# Fitting an antibody to a fungal Sen15 domain

The target is a protein from Glomeromycetes fungi that contains a domain of Sen15, a subunit of the tRNA-splicing endonuclease. The sequence used here may be just one domain of the protein.

Target sequence: MRTMNVISALEQITPFCEKYPQSATHLSQVYLDLTKAKAWKEVKVIEIEPLQRCVIFGNANTETETQIIVPCSSSESWSIERITLLFSSLQSFLNKPSYKSVTLAITFPDSTVVYYKVHEGIVPPTNNCVG

Starting antibody Fv: VH: QVQLTESGPGLVAPSQSLSITCTVSGFSLTRYGVHWVRQPPGKGLEWLVVIWAGGNTVYNSALKSRLSISKDNSKSQVFLKMNSLQTDDTAMYYCARSSILDYWGQGTTLTVSS VL: DIELTQSPATLSVTPGDSVSLSCRASQSVGYVLHWYQQKSHESPRLLIKYADDLVSGIPSRFSGSGSGTDFTLSINSVETEDFGMYFCQQGYYHPYTFGGGTKLEIK

Co-folded model of the target and the binder:
Amino acid sequence: MRTMNVISALEQITPFCEKYPQSATHLSQVYLDLTKAKAWKEVKVIEIEPLQRCVIFGNANTETETQIIVPCSSSESWSIERITLLFSSLQSFLNKPSYKSVTLAITFPDSTVVYYKVHEGIVPPTNNCVG
Amino acid sequence: QVQLTESGPGLVAPSQSLSITCTVSGFSLTRYGVHWVRQPPGKGLEWLVVIWAGGNTVYNSALKSRLSISKDNSKSQVFLKMNSLQTDDTAMYYCARSSILDYWGQGTTLTVSS
Amino acid sequence: DIELTQSPATLSVTPGDSVSLSCRASQSVGYVLHWYQQKSHESPRLLIKYADDLVSGIPSRFSGSGSGTDFTLSINSVETEDFGMYFCQQGYYHPYTFGGGTKLEIK
Repeated sequence: MRTMNVISALEQITPFCEKYPQSATHLSQVYLDLTKAKAWKEVKVIEIEPLQRCVIFGNANTETETQIIVPCSSSESWSIERITLLFSSLQSFLNKPSYKSVTLAITFPDSTVVYYKVHEGIVPPTNNCVG
Repeated sequence: QVQLTESGPGLVAPSQSLSITCTVSGFSLTRYGVHWVRQPPGKGLEWLVVIWAGGNTVYNSALKSRLSISKDNSKSQVFLKMNSLQTDDTAMYYCARSSILDYWGQGTTLTVSS
Repeated sequence: DIELTQSPATLSVTPGDSVSLSCRASQSVGYVLHWYQQKSHESPRLLIKYADDLVSGIPSRFSGSGSGTDFTLSINSVETEDFGMYFCQQGYYHPYTFGGGTKLEIK
């Protein structure tokens, strides 16, 4: 049962993993963490083409505001220029009020996922920050 | 401000080749993929091919043997070539941006007739 | 290839009516389904992306719903500028495929 449920969940994101194979592992790990471990109800992977990556839109329940989760590797560096491009790309893509924050979902080699909230115009900490 | 414009030959004889160009503005081909879609007169839409921002391509397998796509990022142009044209290739040919086809060109008509 | 079946083929209505257009996929496409409007002699125009996400600049009377194989485009209180063709398109599998369309016309 668990194996079939995991396979079904990963099938929903197959086209995104096939298009961006370099980030497929990070995307899959975060998607499963949100949908299975945290049991979020409304979770969508959405491609942000100018960033050449995917983000995840979702919330823990229908009463909370939709969050934007950015799956990434612990080895990635996030400059102010990359953060600025992230927010500008999201704003031009979405038909919603400008998002003021996103959450980085940082994946580690041991399959740990750490979530760190970043606000527009704020440089993320240099390392080991847990949001 | 995002625009796509197709240009092509209009009329082509059977068995010859089609070359059409999509010229884009208001966005970079290094950041967005461009797709080709055709619509025969009075009929529905058929997706043909994409070239992604990174240069990778995916073809409609039914037409793959006859299609070729390329681009020149510095000229903001995407090129479609189709070989061995037949009369049922007569259609409006569109280019469109992004995996969601959020912006479309005006289209260029191709008529394949002797 | 994924077949998308749109119904009805033609929908005749009076301005002010509310309508629903159906798109059914031959196998699951998750939520990767988009809706387009095409007016006579015009290019298609994206209305809704990812089943239910209304595109910027599209009137709020348009909405989308569904997942998997069954999808619906709804227009609440049709206006005269809404008449034309409506297509669904799946982006889950290559090749991308379009439905055959629903013509929305004035009664």

The site spans helical residues, including P15, F16, K19, E49, P50 and F93, a strand running from V43 to E47, and loop residues such as Y20 and K96. Antibody residues carry H: for the heavy chain or L: for the light chain, while target residues have no prefix. Numbering is sequential along each chain.

All structures here are computed, and so is every verdict on whether a change strengthens, weakens or maintains binding. A script chooses the substitutions, applying each set to the running best, which begins as the starting design.

## Contacts across both chains

The first trial combines H:W52S, H:S98H, H:I100W and L:S56P, and the modelled interface deteriorates sharply. Originally, H:W52 packs against K19, H:S98 hydrogen-bonds to E49, H:I100 rests on F93 and L:S56 lies against N95. The variant has no reliable docked structure, so its contacts are unknown and no single substitution can be blamed.

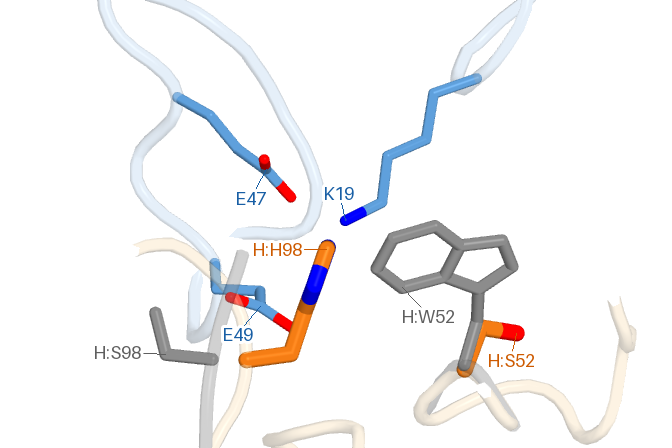
H:W52S and H:S98H are laid onto the earlier pose near K19, E47 and E49, with old side chains gray, new ones orange and target residues blue. These views use one predicted model apiece and draw its polar contacts as dashes; a bond that most other predictions lack is treated as absent in the text.

Trial 2 brings H:Y32E, H:W52D, L:L54Q and L:Y92H, with a steep deterioration in the modelled interface. In the starting design, H:Y32 covers E49 and P50, L:L54 grazes N95, and L:Y92 packs on P15 while hydrogen-bonding to the E11 backbone. This variant cannot be placed with confidence either. Adding acids near E47 and E49 could cause repulsion, though the trial does not isolate that effect.

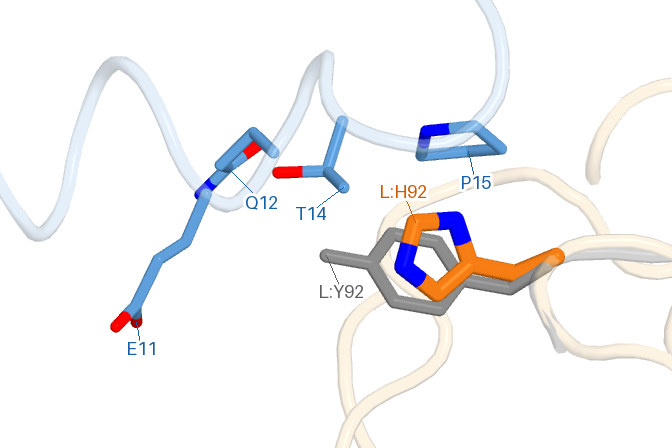
L:Y92H is superimposed on the earlier pose beside E11, Q12, T14 and P15.

With L:Y31F, in trial 3, the modelled interface deteriorates. This CDR-L1 tyrosine packs against F16, K44 and V45 and hydrogen-bonds to the V45 backbone. Phenylalanine keeps only the K44 contact, suggesting that the hydroxyl anchors the ring where it can reach its other partners.

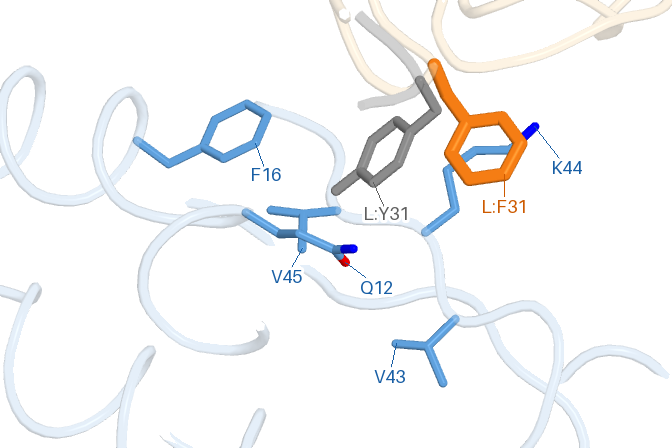
L:Y31F is shown with Q12, F16, V43, K44 and V45.

Trial 4 makes H:S99Y, and the modelled interface deteriorates severely. The serine in CDR-H3 hydrogen-bonds to K19 and E47, and through its backbone to E49. Tyrosine yields no trustworthy pose, plausibly because a large ring cannot fit among these charged side chains. The starting design remains the running best.

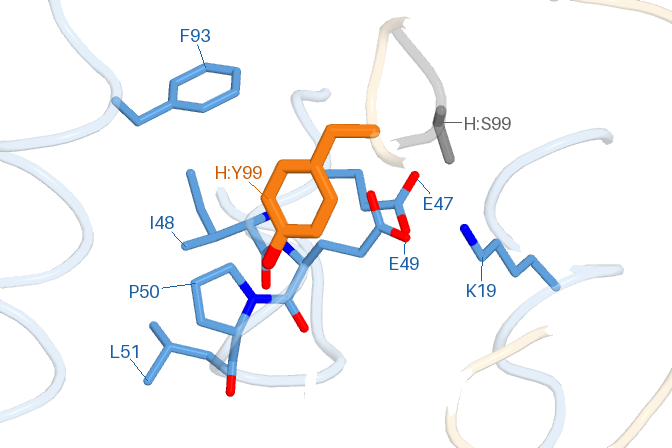
H:S99Y is overlaid on the earlier pose among K19, E47, I48, E49, P50, L51 and F93.

## The second and third light-chain loops

L:V55R, in trial 5, leaves the modelled interface essentially unchanged. The CDR-L2 valine only brushes N95, and arginine finds no lasting partner, as might be expected at the rim of a site. The substitution is not carried forward.

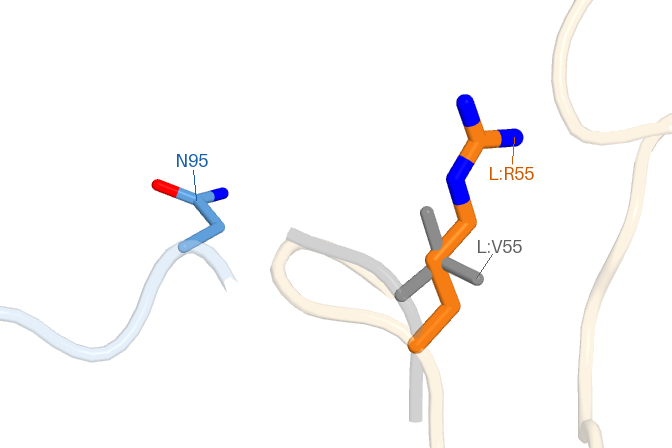
L:V55R is shown near N95.

In trial 6, L:H94Y causes the modelled interface to deteriorate. The CDR-L3 histidine has no persistent target contact, and tyrosine only just reaches K19. Meanwhile, H:S99 loses its hydrogen bond to K19 and L:Y31 comes off F16, so the larger ring may be unsettling its surroundings.

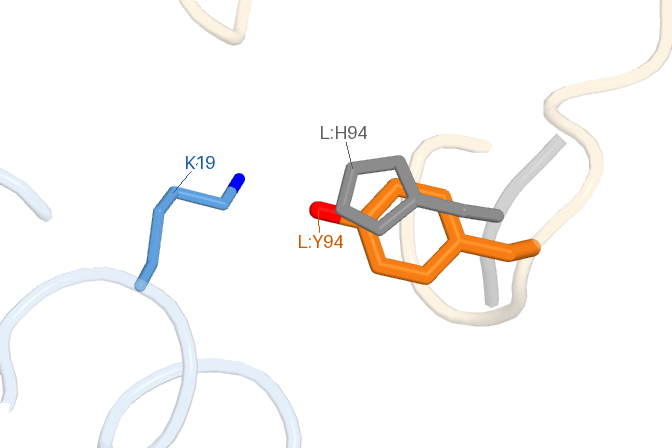
L:H94Y is shown beside K19.

Trial 7 tests L:Y92F, and the modelled interface improves. Phenylalanine gives up the hydrogen bond to the E11 backbone, but keeps P15 and adds packing against Q12. A nonpolar ring may simply sit better on this helix. Elsewhere, the H:R31 backbone gains a hydrogen bond to Q52, while H:R31 leaves L85 and H:I100 leaves F93. This variant becomes the running best.

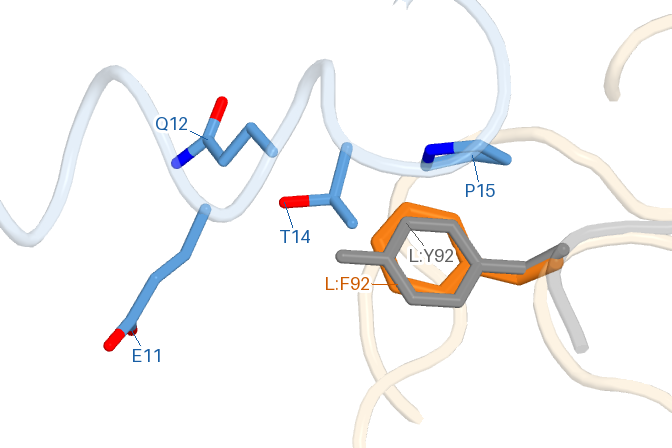
L:Y92F is shown against E11, Q12, T14 and P15.

## Backbone contacts around E49 and F93

The modelled interface deteriorates heavily with H:G33P in trial 8. This CDR-H1 glycine uses its backbone to hydrogen-bond to E49, whereas proline merely packs against it. Proline has no amide hydrogen to donate and also restricts the loop's shape, either of which could explain the loss.

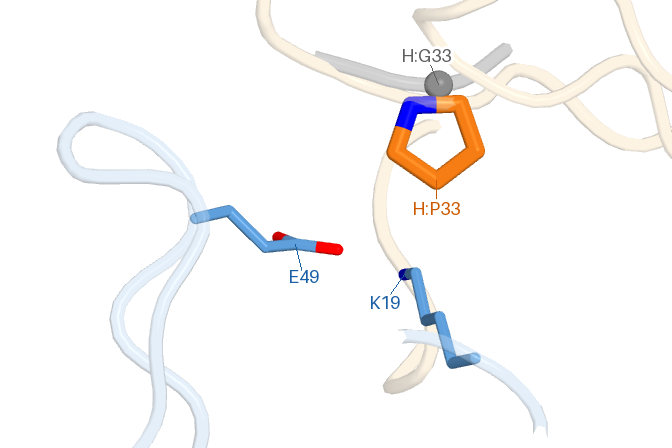
H:G33P is shown with K19 and E49.

Trial 9 changes a framework residue, L:K49R, and the modelled interface improves. In the running best, the lysine only packs on F93. Arginine hydrogen-bonds to the backbones of F93 and L94 and packs on L94, while L:D53 gains a salt bridge to K96. Its broad guanidinium group probably suits the carbonyls exposed at the end of this helix. L:R49 joins L:F92 in the running best.

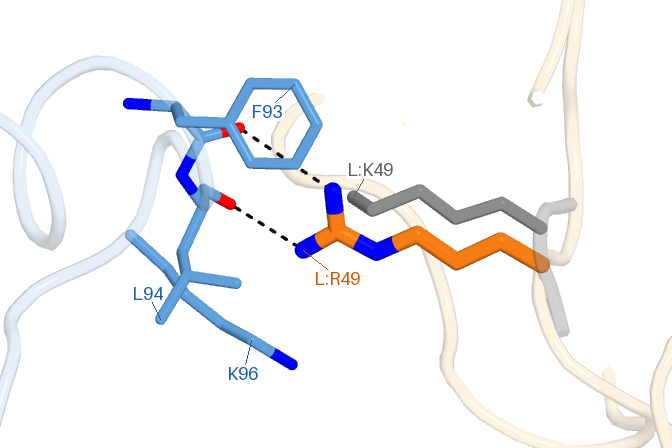
L:K49R is shown next to F93, L94 and K96.

## The helix bearing Q12, P15 and F16

Trial 10 introduces L:F92H, and the modelled interface deteriorates. Histidine holds on to P15 but not Q12. L:V32 and L:Y50 also lose F16, and the L:D53 salt bridge disappears, although L:Y50 picks up F93. In this setting, the smaller, more polar ring seems to support the light chain's fit less well.

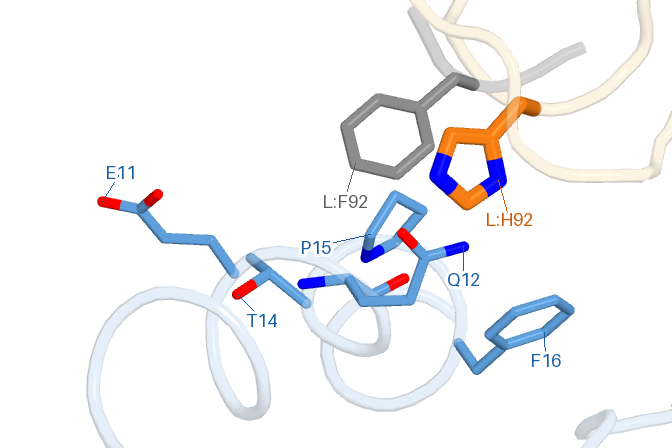
L:F92H is shown with E11, Q12, T14, P15 and F16.

Together, H:G54N, H:N56S, L:R49K and L:F92R make the modelled interface deteriorate in trial 11. Neither heavy-chain position has a stable target contact before or after. L:K49 engages F93 but not L94, and the salt bridge to K96 is lost. L:R92 retains P15 and trades Q12 packing for a hydrogen bond to the E11 backbone. Giving up the earlier gains at L:49 and L:92 is a likely cause, but their shares cannot be separated.

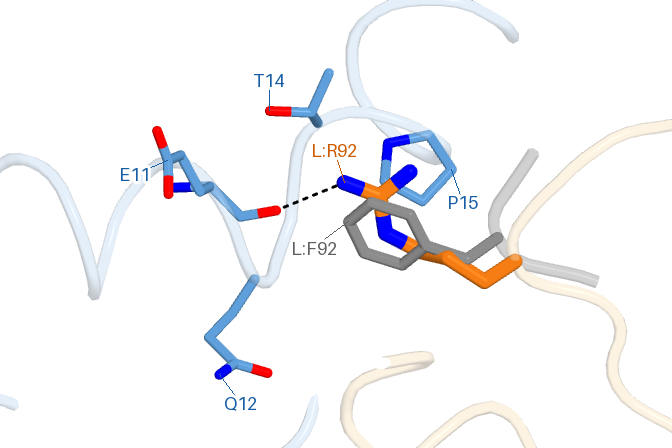
L:F92R is shown beside E11, Q12, T14 and P15.

L:G30E follows in trial 12, and the modelled interface deteriorates drastically. The CDR-L1 glycine makes no consistent contact. Glutamate packs against Q12, but L:Y31, L:V32 and L:Y50 all lose F16. The added side chain may prop the loop away from the helix or alter its shape. The running best is still the design from trial 9.

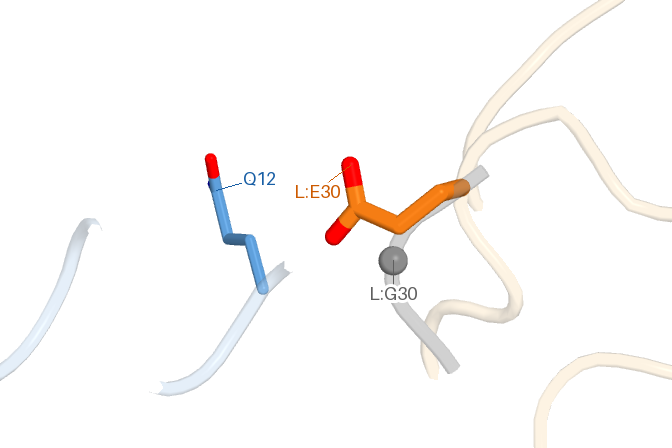
L:G30E is shown next to Q12.

## The charged patch of K19, E47 and E49

With H:S99R, in trial 13, comes a major deterioration in the modelled interface. Arginine might seem a natural partner for the serine's acidic neighbours, E47 and E49, yet no dependable pose emerges. Since tyrosine fares similarly, limited room is the simplest inference.

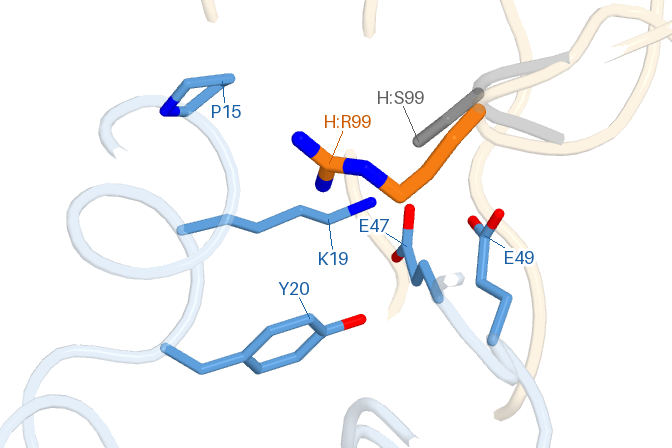
H:S99R is placed on the earlier pose among P15, K19, Y20, E47 and E49.

Trial 14 combines H:R31L, H:W52R, H:S98A and L:F92H, and the modelled interface improves. Where the CDR-H2 tryptophan only packed on K19, H:R52 packs on K19 and Y20, hydrogen-bonds to Y20 and forms salt bridges with E47 and E49. H:L31 gives up the arginine's hydrogen bonds to P50 and Q52, and lies against nonpolar P50 and L85. H:A98 packs on E49 instead of hydrogen-bonding to it, and L:H92 exchanges Q12 for F16 while keeping P15.

The pose also shifts. H:S99 loses its hydrogen bonds and packs on E47, the H:A53 backbone bonds to E49, and L:R49 bonds to S92. The new salt bridges are an appealing explanation, but no variant tests H:W52R alone. L:F92H was unfavorable by itself, so it either suits the new pose or is outweighed by its companions. All these substitutions are carried forward.

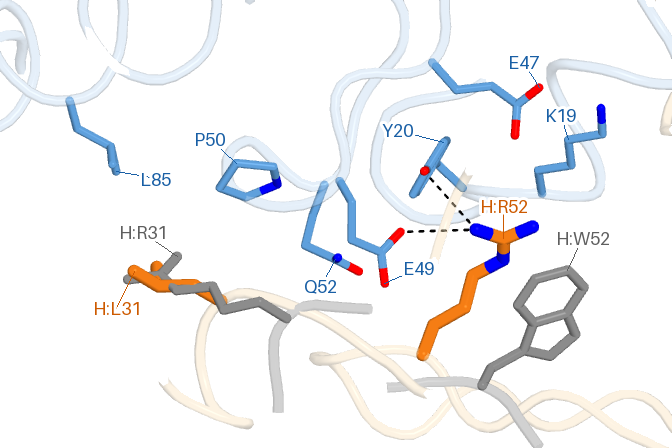
H:W52R and H:R31L are shown with K19, Y20, E47, E49, P50, Q52 and L85.

## What the target asks of a binder

The design from trial 14 is the overall best, with a confidently modelled interface that is greatly improved over the start. Its net substitutions are H:R31L, H:W52R, H:S98A, L:K49R and L:Y92H.

Final sequence: VH: QVQLTESGPGLVAPSQSLSITCTVSGFSLTLYGVHWVRQPPGKGLEWLVVIRAGGNTVYNSALKSRLSISKDNSKSQVFLKMNSLQTDDTAMYYCARASILDYWGQGTTLTVSS VL: DIELTQSPATLSVTPGDSVSLSCRASQSVGYVLHWYQQKSHESPRLLIRYADDLVSGIPSRFSGSGSGTDFTLSINSVETEDFGMYFCQQGHYHPYTFGGGTKLEIK

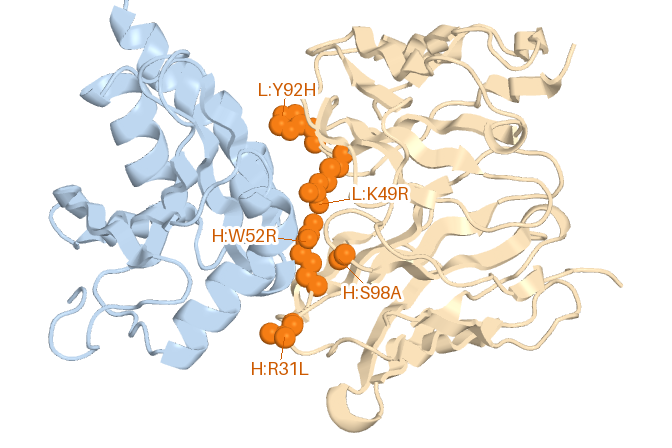
The final complex is shown with the target pale blue, the antibody pale orange and side chains that differ from the start as orange spheres.

At the charged patch, the predictions favor glycine at H:33, leaving its backbone free to bond to E49, and a small residue such as serine at H:99. They also favor arginine at H:52 for E47 and E49, alanine at H:98, and leucine at H:31 against P50 and L85, though only as a jointly tested set.

On the light chain, they favor tyrosine at L:31 for F16 and the V45 backbone, arginine at L:49 near F93, and a ring at L:92 over P15. Phenylalanine does best there among single substitutions, while histidine appears in the best combination. L:D52 and L:D53 pair with K44 and K96, but were never varied.

The predictions argue against bulk at H:99, proline at H:33, glutamate at L:30 and tyrosine at L:94. They also warn against pulling the light chain off F16, a loss that recurs among the variants whose modelled interfaces deteriorate.